The target is a DUF7508 domain-containing protein from Thermococcaceae, and the sequence used here may represent one domain of it. The site is a helical stretch and the adjoining loops near its C-terminus, where the binder, an antibody Fv, is modelled.

Target sequence: MEGLKTTIAKGWFKFTKEDIFREAVNLYGVYELISGNGEILYVGVGNLRDELLTHLPSGSDPIMGASYFRYEVTENIDEAEKRQKALLDGYSKKHGELPRFNRKIRKRKS

Starting Fv sequences: VH: EVQLQQSGPELVKPGASVKMSCKASGYEIEFYVTHWVKQKPGQGLEWIGYILLALGTIKYNEKFKGKATLTSDKSSSTAYMELSSLASEDSAVYYCARKLGTIGFGYWGQGTLVTVSA VL: NIMMTQSPSSLAVSAGEKVTMSCKSSQSLLDFEEGKDALAWYQQKPGQSPKLLIYWASNRLSGVPDRFTGSGSGTDFTLTISSVQAEDLAVYYCHQNLNGHTFGGGTKLEIK

Backbone model:
Amino acid sequence: MEGLKTTIAKGWFKFTKEDIFREAVNLYGVYELISGNGEILYVGVGNLRDELLTHLPSGSDPIMGASYFRYEVTENIDEAEKRQKALLDGYSKKHGELPRFNRKIRKRKS
Amino acid sequence: EVQLQQSGPELVKPGASVKMSCKASGYEIEFYVTHWVKQKPGQGLEWIGYILLALGTIKYNEKFKGKATLTSDKSSSTAYMELSSLASEDSAVYYCARKLGTIGFGYWGQGTLVTVSA
Amino acid sequence: NIMMTQSPSSLAVSAGEKVTMSCKSSQSLLDFEEGKDALAWYQQKPGQSPKLLIYWASNRLSGVPDRFTGSGSGTDFTLTISSVQAEDLAVYYCHQNLNGHTFGGGTKLEIK
């Protein structure tokens, strides 16, 4: 887990319906949402495209203020959850807290 | 307002254990890292470790593995530290602390004095 | 492990004098993601908990008087009090948060 500070290799994509459909795949994985000023707002897991769509303002679980996303594909949900924990541990080590939107129970769709 | 309230002083005998508390108010302890720091009388500060309940993450300074045990309870909004096999070198003030953003320990408890006497 | 060394261990000055104290780390404290040194300074008055004064080597926390100035980079850091006041009687600690947490041994400031 140590040294996995920013392990998602892909660059940031705009958090829009169009870019989600263009850039995200509907495979298992871990994803990050950030604000326009660079704050990581949420780290999530699931079927990537489906999950990202739920977080749009029009979605079933909106994360307001998110401007960009990135993701990493995993072989299954268990690996996605391991990656999520690693990313959240790295964030918490630095910030002393979970990302803003990880500080509450969220409905799971995947 | 963020506040950390620690349990009162402890006078204990060598070989005993002590469990102290750090009650958090103004935030949900489950989602924040709680740090613990030792200060022997007239001496400096030593980092003991931290706990993050939401992820089940506990980290210890190697020097304190086996000496300190960190736990946290969501329902009471309280973090705990237990010190085992107490000896004279364990006599100190123990602080709980929380980071202020990425910058440093901005929130401190008032400290719990532990005195180990024969 | 990152070691932190403070000097002097103690000093005594008259009110109004300038004070400078040193903190040195065994390796660079530069956080490459932040582009800043992961170094903080704390003030601990007698009978009190430590109080954060300076973060990222040179930024004063809100409410800290501007007579307190942090400077330095890499491995060498300095806390300066431009005109010491009676309420500045304290022990001052540096602290690294780049890899784990290490405090310096402290510098005790006494006011004559």
């Amino acid at each position: 887990m140590e040294g996995l500070k920013t392990t998602i290799a892909k660059g940031w994509f705009k958090f829009t319906k169009e870019d989600i459909f263009r850039e995200a795949v509907n495979l298992y994985g871990v994803y990050e949402l950030i604000s326009g000023n660079g704050e990581i707002l949420y780290v999530g897991v699931g079927n990537l495209r489906d999950e990202l769509l739920t977080h749009l303002p029009s979605g079933s679980d909106p994360i307001m203020g998110a401007s960009y996303f990135r993701y990493e594909v995993t072989e299954n949900i268990d690996e996605a959850e391991k990656r999520q924990k690693a990313l959240l541990d790295g964030y918490s080590k630095k910030h002393g807290e979970l990302p803003r939107f990880n500080r509450k129970i969220r409905k799971r769709k995947s | 307002e963020v506040q950390l309230q620690q349990s009162g002083p402890e006078l204990v005998k060598p070989g005993a254990s002590v469990k102290m508390s750090c009650k958090a108010s103004g935030y949900e302890i489950e989602f924040y890292v709680t740090h613990w720091v030792k200060q022997k009388p007239g001496q400096g500060l030593e980092w003991i470790g931290y706990i993050l309940l939401a992820l089940g993450t506990i980290k210890y300074n190697e020097k304190f593995k086996g000496k300190a045990t960190l736990t946290s309870d969501k329902s009471s909004s309280t973090a705990y530290m237990e010190l085992s096999s107490l000896a004279s070198e364990d006599s100190a003030v123990y602080y709980c602390a929380r980071k202020l953003g990425t910058i440093g320990f901005g929130y401190w408890g008032q400290g719990t004095l532990v005195t180990v006497s024969a | 492990n990152i070691m932190m060394t403070q000097s002097p261990s103690s000093l005594a000055v008259s009110a109004g004098e300038k004070v400078t104290m040193s903190c040195k780390s065994s390796q660079s404290l530069l956080d490459f993601e932040e582009g800043k040194d992961a170094l903080a300074w704390y003030q601990q008055k007698p009978g009190q908990s430590p109080k954060l004064l300076i973060y990222w080597a040179s930024n004063r926390l809100s409410g800290v008087p501007d007579r307190f100035t942090g400077s330095g980079s890499g491995t060498d850091f300095t806390l300066t009090i431009s005109s010491v006041q009676a309420e500045d009687l304290a022990v001052y600690y540096c602290h690294q948060n780049l890899n784990g947490h290490t405090f310096g041994g402290g510098t005790k400031l006494e006011i004559k």

Every effect on binding described here comes from a computed assessment of a modelled structure, and nothing has been measured. Binder residues are marked HC (heavy chain) or LC (light chain), and unmarked residues belong to the target. Numbering is sequential along each chain and follows no antibody scheme.

The site comprises helical residues K85, L88, D89, S92 to H95 and N102, and loop residues G96 to L98, R103 and K104. In the starting model, CDR-H1 lies along the G96 loop, CDR-H2 meets L88, D89 and L98, CDR-H3 covers K94 to G96, and three acidic CDR-L1 residues pair with K94. Each variant is built from and compared with the reference, the best design so far, which is initially the starting Fv.

LC D31I is predicted to weaken binding. The aspartate forms a salt bridge with K94, whereas isoleucine makes no steady contact. LC E33 also loses its bridge to K94 and LC E34 its packing there, suggesting that the acidic residues hold this lysine cooperatively.

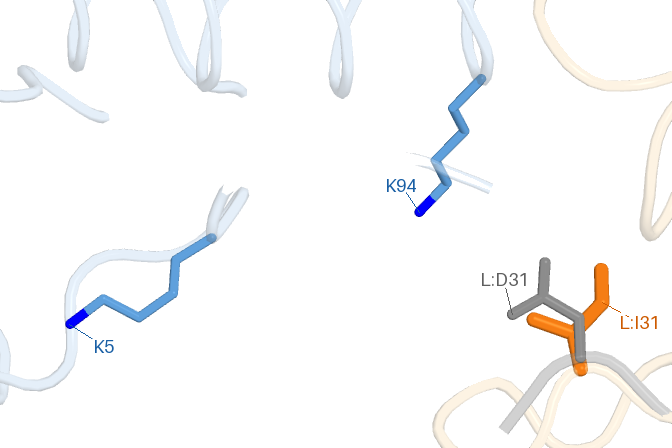
LC D31I near target K5 and K94, with the old side chain gray, the new one orange and target residues blue. Dashes in these pictures mark polar contacts in a single prediction; a bond that most other predictions lack is treated as absent in the text.

For HC V33Y with HC Y50E, the predicted effect is strongly negative, and the complex cannot be modelled reliably. HC V33 in CDR-H1 packs against S92 and G96 and shares a backbone hydrogen bond with G96, while HC Y50 in CDR-H2 only grazes K93. Tyrosine may be too large for the valine's place, but the edits cannot be separated.

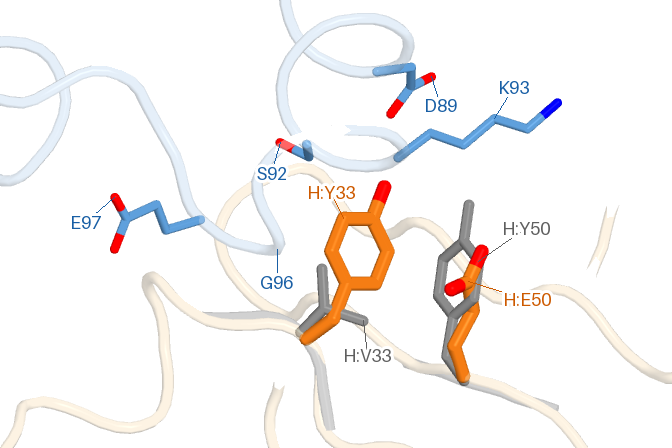
HC V33Y and HC Y50E laid onto the earlier pose, near target D89, S92, K93, G96 and E97.

HC Y50Q alone gives a large predicted loss, again without a dependable pose. The tyrosine's marginal contact with K93 does not explain this. Its ring may support the surrounding binder loops, a role that neither glutamine nor glutamate would fill.

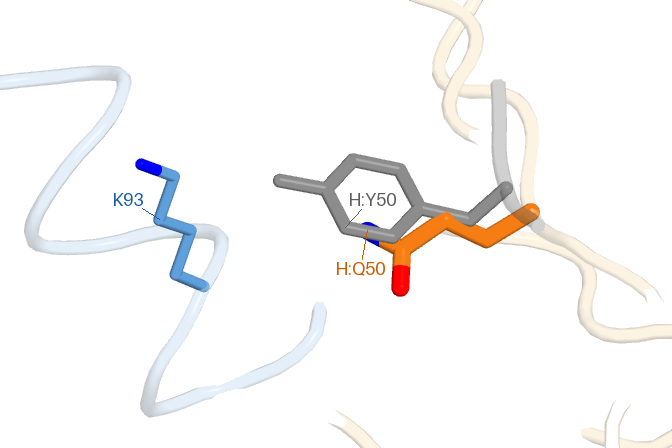
HC Y50Q beside target K93.

Combining HC L55F and HC T57S in CDR-H2 is expected to hurt badly, and leaves the binding mode uncertain. HC L55 rests against L88, D89 and L98, and HC T57 hydrogen-bonds to D89. Serine retains the hydroxyl but lacks a methyl group, while phenylalanine adds a rigid ring that the leucine patch may not accommodate.

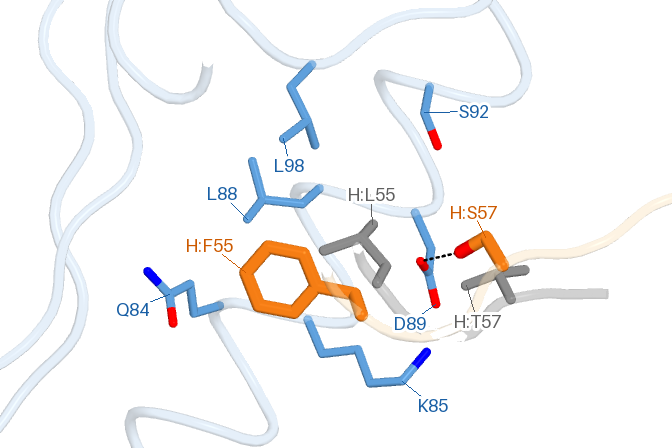
HC L55F and HC T57S near target K85, L88, D89 and L98.

The variant carrying HC Y32N, HC A54Y and HC L55I is far inferior by the score, with no trustworthy pose. Asparagine removes a ring that packs against E97 and R103, along with a hydroxyl able to hydrogen-bond to R103. The other edits add bulk at the edge of L98 and reshape the side chain covering L88. Any of these could be responsible.

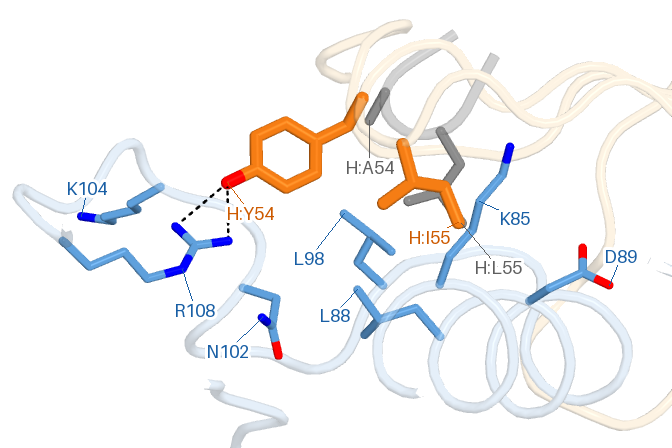
HC L55I and HC A54Y near target L88, D89, L98 and N102.

HC K99F, in CDR-H3, is predicted to weaken binding sharply, and no clear pose emerges. The lysine hydrogen-bonds to the backbone of K94 and lies against G96. A bulky, nonpolar ring probably fits poorly against this exposed main chain.

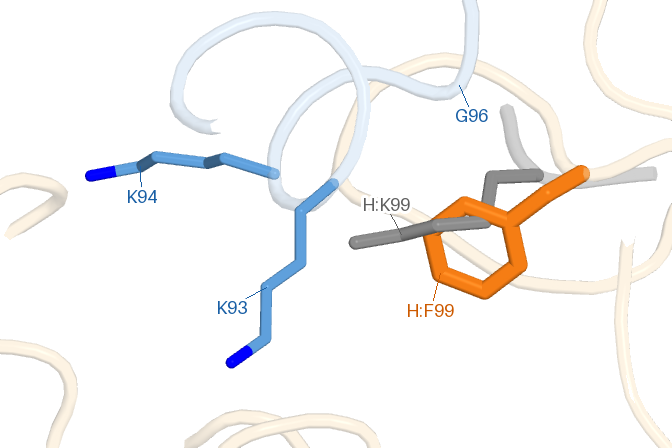
HC K99F near target K93, K94 and G96.

A large predicted loss follows HC F31Y with LC E33W, and the Fv cannot be placed with confidence. HC F31 packs against R103 and makes a backbone hydrogen bond with L98, both of which tyrosine could in principle retain. Tryptophan cannot reproduce the LC E33 salt bridge to K94, although its share of the loss is unresolved.

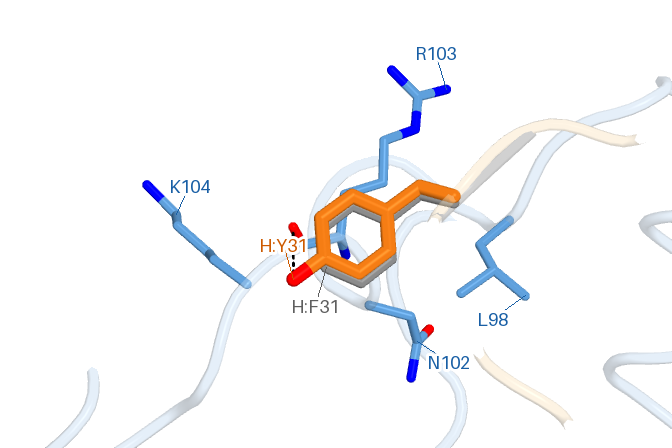
HC F31Y near target L98, N102, R103 and K104.

HC L52I, in CDR-H2, is predicted to strengthen binding. Leucine only brushes S92 and L98, whereas isoleucine packs against L98, and HC T57 gains packing against D89. Moving the branch closer to the backbone appears to improve the hydrophobic fit without adding volume. This variant becomes the reference.

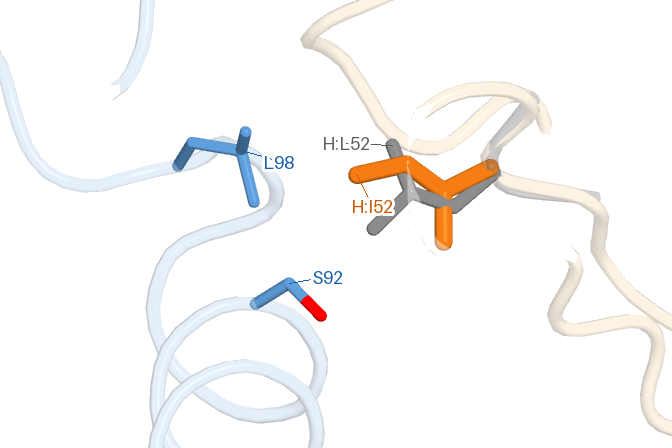
HC L52I near target S92 and L98.

HC V33D together with HC T102N has a strongly negative predicted effect and yields no reliable complex. Aspartate would put a charge where valine lies against S92 and G96, at a likely cost in desolvation. Asparagine replaces the CDR-H3 threonine that packs against K94 and H95, so two contacts are disturbed at once.

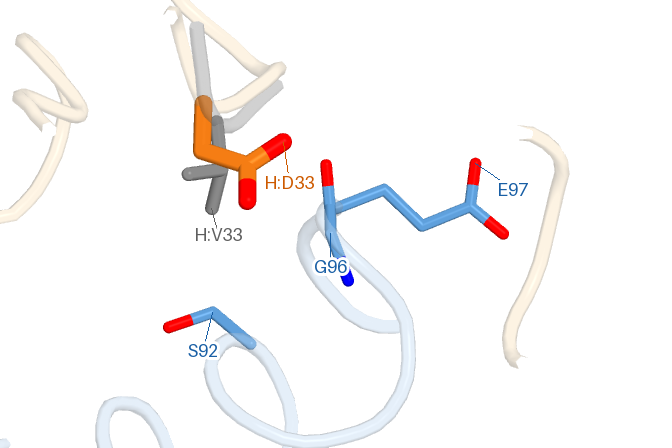
HC V33D near target S92, G96 and E97.

HC K99N leaves predicted binding essentially unchanged. Asparagine gives up the hydrogen bond to the K94 backbone but packs against H95 as well as G96. The positive charge thus seems dispensable, which points to size or hydrophobicity as the difficulty with phenylalanine. The reference is retained.

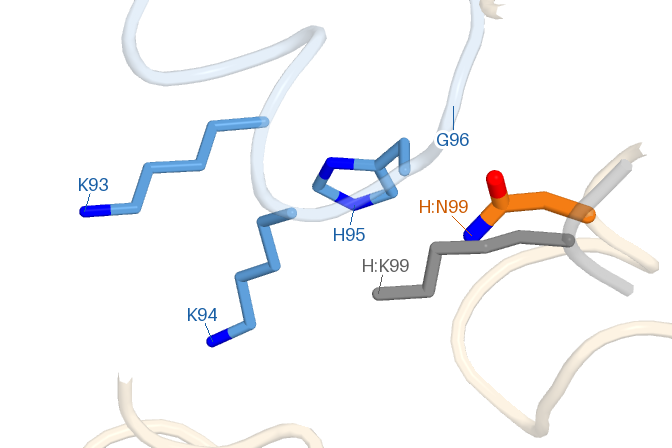
HC K99N near target K93, K94, H95 and G96.

Together, HC L55R, HC G101S and LC E33Q are expected to hurt substantially. The pose shifts, and the arginine, in place of the leucine on L88 and L98, pairs with E72 while lying near the like-charged R83. The serine moves from the edge of K94 and H95 to that of N26 and L27, and the glutamine, lacking the K94 bridge, only skims I77 and E81. Contacts of HC F31, HC Y32 and HC T102 are also lost, which one new salt bridge apparently cannot offset.

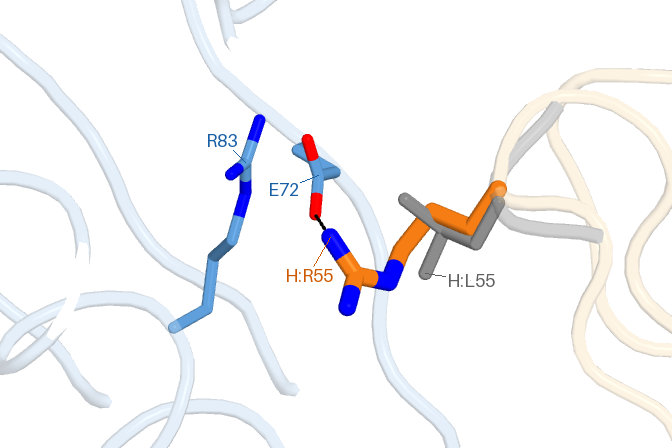
HC L55R near target E72 and R83, with the old binder laid onto the new pose.

HC Y32R with HC L55Y produces a large predicted loss and an unresolved pose. Arginine would bring a positive charge close to R103, its predecessor's hydrogen-bond partner, while tyrosine would put a larger, more polar group against L88 and L98. Either mismatch could contribute.

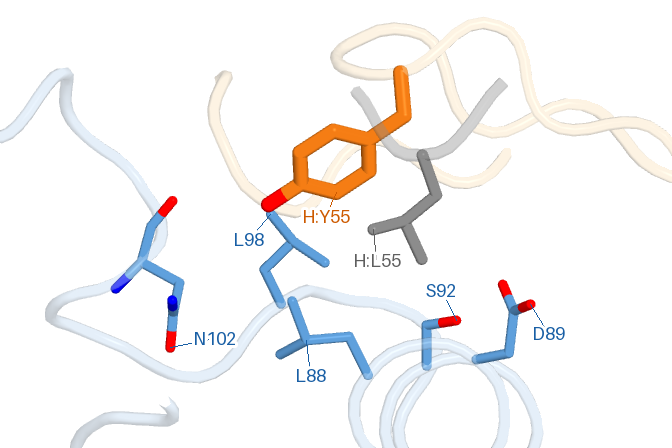
HC L55Y laid onto the earlier pose, near target L88, D89, S92 and L98.

The combination of HC A54G, HC L55F and HC G101V is much inferior by the score, and its placement is uncertain. HC A54 and HC G101 make only glancing contacts, with L98 and with K94 and H95 respectively, but exchanges involving glycine can alter loop flexibility. Loss of the leucine at HC 55 is a recurring suspect, though not an isolated one.

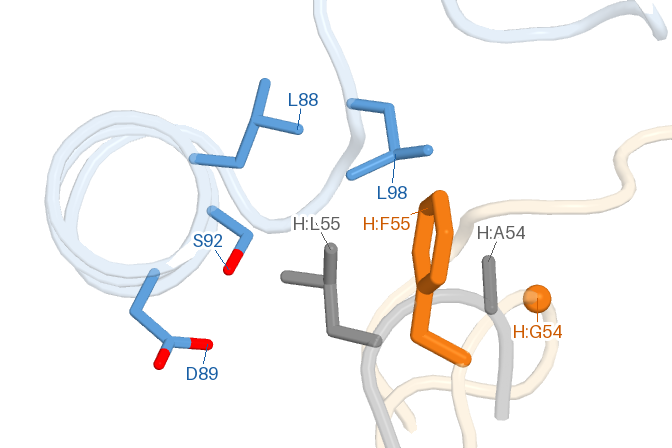
HC L55F and HC A54G laid onto the earlier pose, near target L88, D89, S92 and L98.

Pairing HC K99N with HC G101T gives a predicted gain. The asparagine again packs against H95 and G96, and since it is neutral alone, the gain appears to require the threonine, which itself has no steady target contact. HC I103 gains a backbone hydrogen bond with K94 and LC L98 one with K93, while HC T102 loses its packing against K94. This suggests an indirect effect on the shape of CDR-H3. Both edits enter the reference.

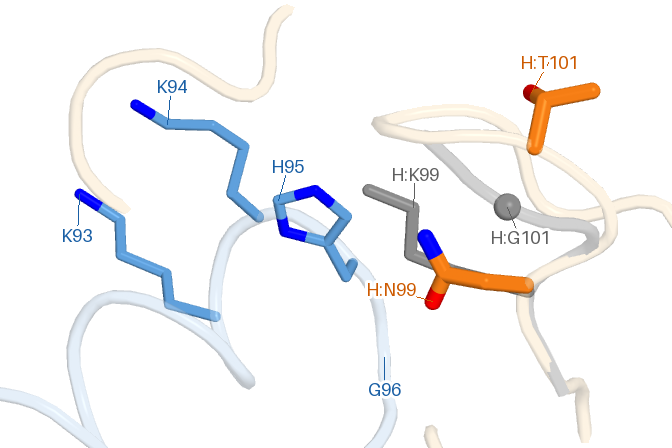
HC K99N and HC G101T near target K93, K94, H95 and G96.

HC Y32W with LC W56N is predicted to weaken binding greatly, leaving no credible pose. Tryptophan remains aromatic beside E97 but lacks the hydroxyl available to R103. In CDR-L2, asparagine removes a broad ring that packs against K94. The two contributions cannot be distinguished.

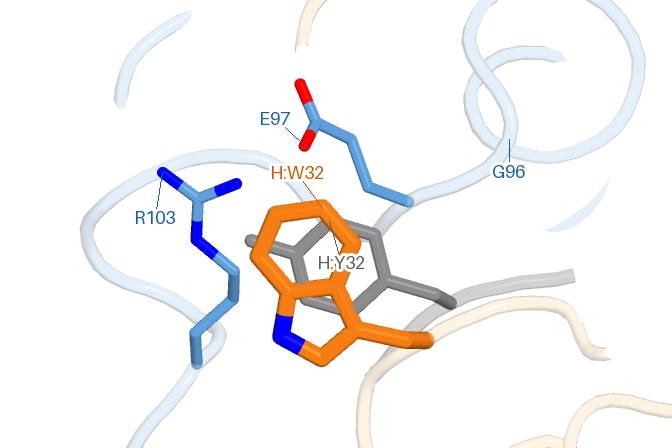
HC Y32W near target G96, E97 and R103.

For HC T57H, the predicted effect is strongly negative. Threonine hydrogen-bonds to both K85 and D89, whereas histidine packs against both but bonds only to D89. HC N99 gains a hydrogen bond to the K94 backbone, and LC L98 loses its bond to K93. A small hydroxyl side chain seems better suited to this charged pair, although these changes only partly account for so large a loss.

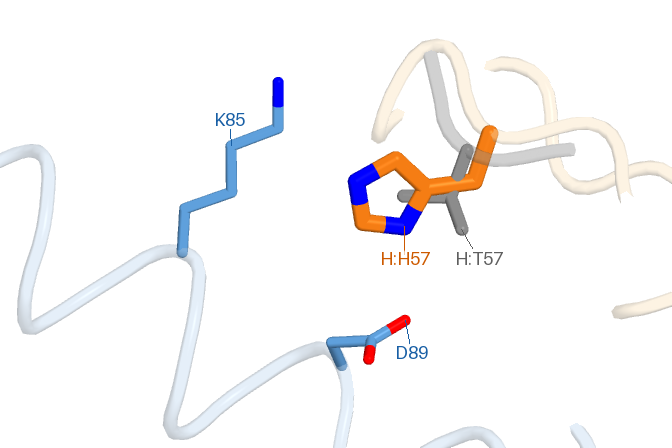
HC T57H near target K85 and D89.

HC I103K, LC E34D and LC N99D are together expected to help. The shorter LC D34 keeps the salt bridge to K94 without the packing, and LC D99 in CDR-L3, like the asparagine before it, only grazes K93. HC K103 has no steady target contact, and the backbone bonds from that position and LC L98 disappear, while HC T102 regains packing against K94. Extra negative charge near K93 may be favorable, but the contacts do not clearly explain the gain or assign it to one edit. All three are carried into the reference.

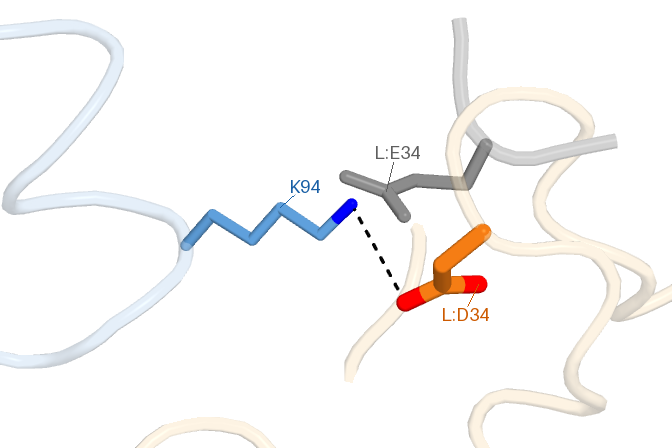
LC E34D beside target K94.

HC V33T makes no appreciable difference by the score. Threonine has nearly the shape of valine, preserves the packing against S92 and G96 and the backbone bond, and adds a hydrogen bond to the G96 backbone. The cost of burying a hydroxyl may cancel that addition, and the reference keeps valine.

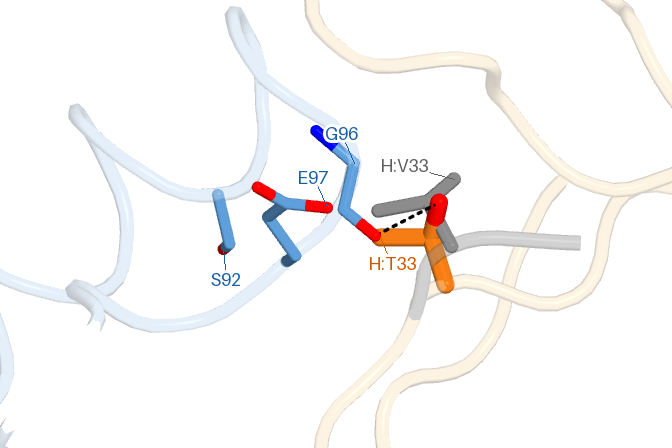
HC V33T near target S92, G96 and E97.

The best design overall carries HC L52I, HC K99N, HC G101T, HC I103K, LC E34D and LC N99D. It has a confidently modelled interface and is predicted to bind far more strongly than the starting Fv.

Final Fv sequences: VH: EVQLQQSGPELVKPGASVKMSCKASGYEIEFYVTHWVKQKPGQGLEWIGYIILALGTIKYNEKFKGKATLTSDKSSSTAYMELSSLASEDSAVYYCARNLTTKGFGYWGQGTLVTVSA VL: NIMMTQSPSSLAVSAGEKVTMSCKSSQSLLDFEDGKDALAWYQQKPGQSPKLLIYWASNRLSGVPDRFTGSGSGTDFTLTISSVQAEDLAVYYCHQNLDGHTFGGGTKLEIK

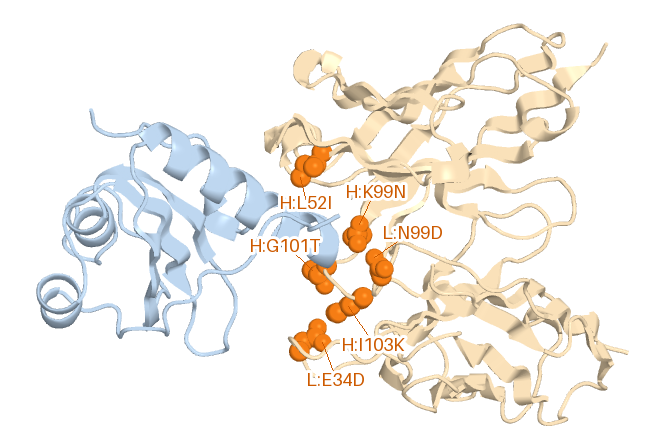
The final complex, with the target pale blue, the binder pale orange and side chains that differ from the start as orange spheres.

The predictions favor a binder that surrounds K94 with carboxylates at LC 31, 33 and 34, and covers the L88 and L98 patch with aliphatic side chains, isoleucine at HC 52 and leucine at HC 55. They favor threonine at HC 57 for K85 and D89, and a small, uncharged, branched residue at HC 33, where the backbone pairs with G96. In CDR-H3, asparagine at HC 99 with threonines at HC 101 and 102 suits the K94 to G96 segment. Phenylalanine at HC 31 and tyrosine at HC 32 remain the preferred partners for R103, although these positions, like HC 55, are only altered alongside other edits.

The clearest changes to avoid are a ring at HC 57 or HC 99, loss of the acid at LC 31, and replacement of HC Y50 despite its slight contact. Overall, the modelled site favors modest adjustments of shape that preserve its backbone hydrogen bonds at G96 and L98 and the acidic cluster around K94.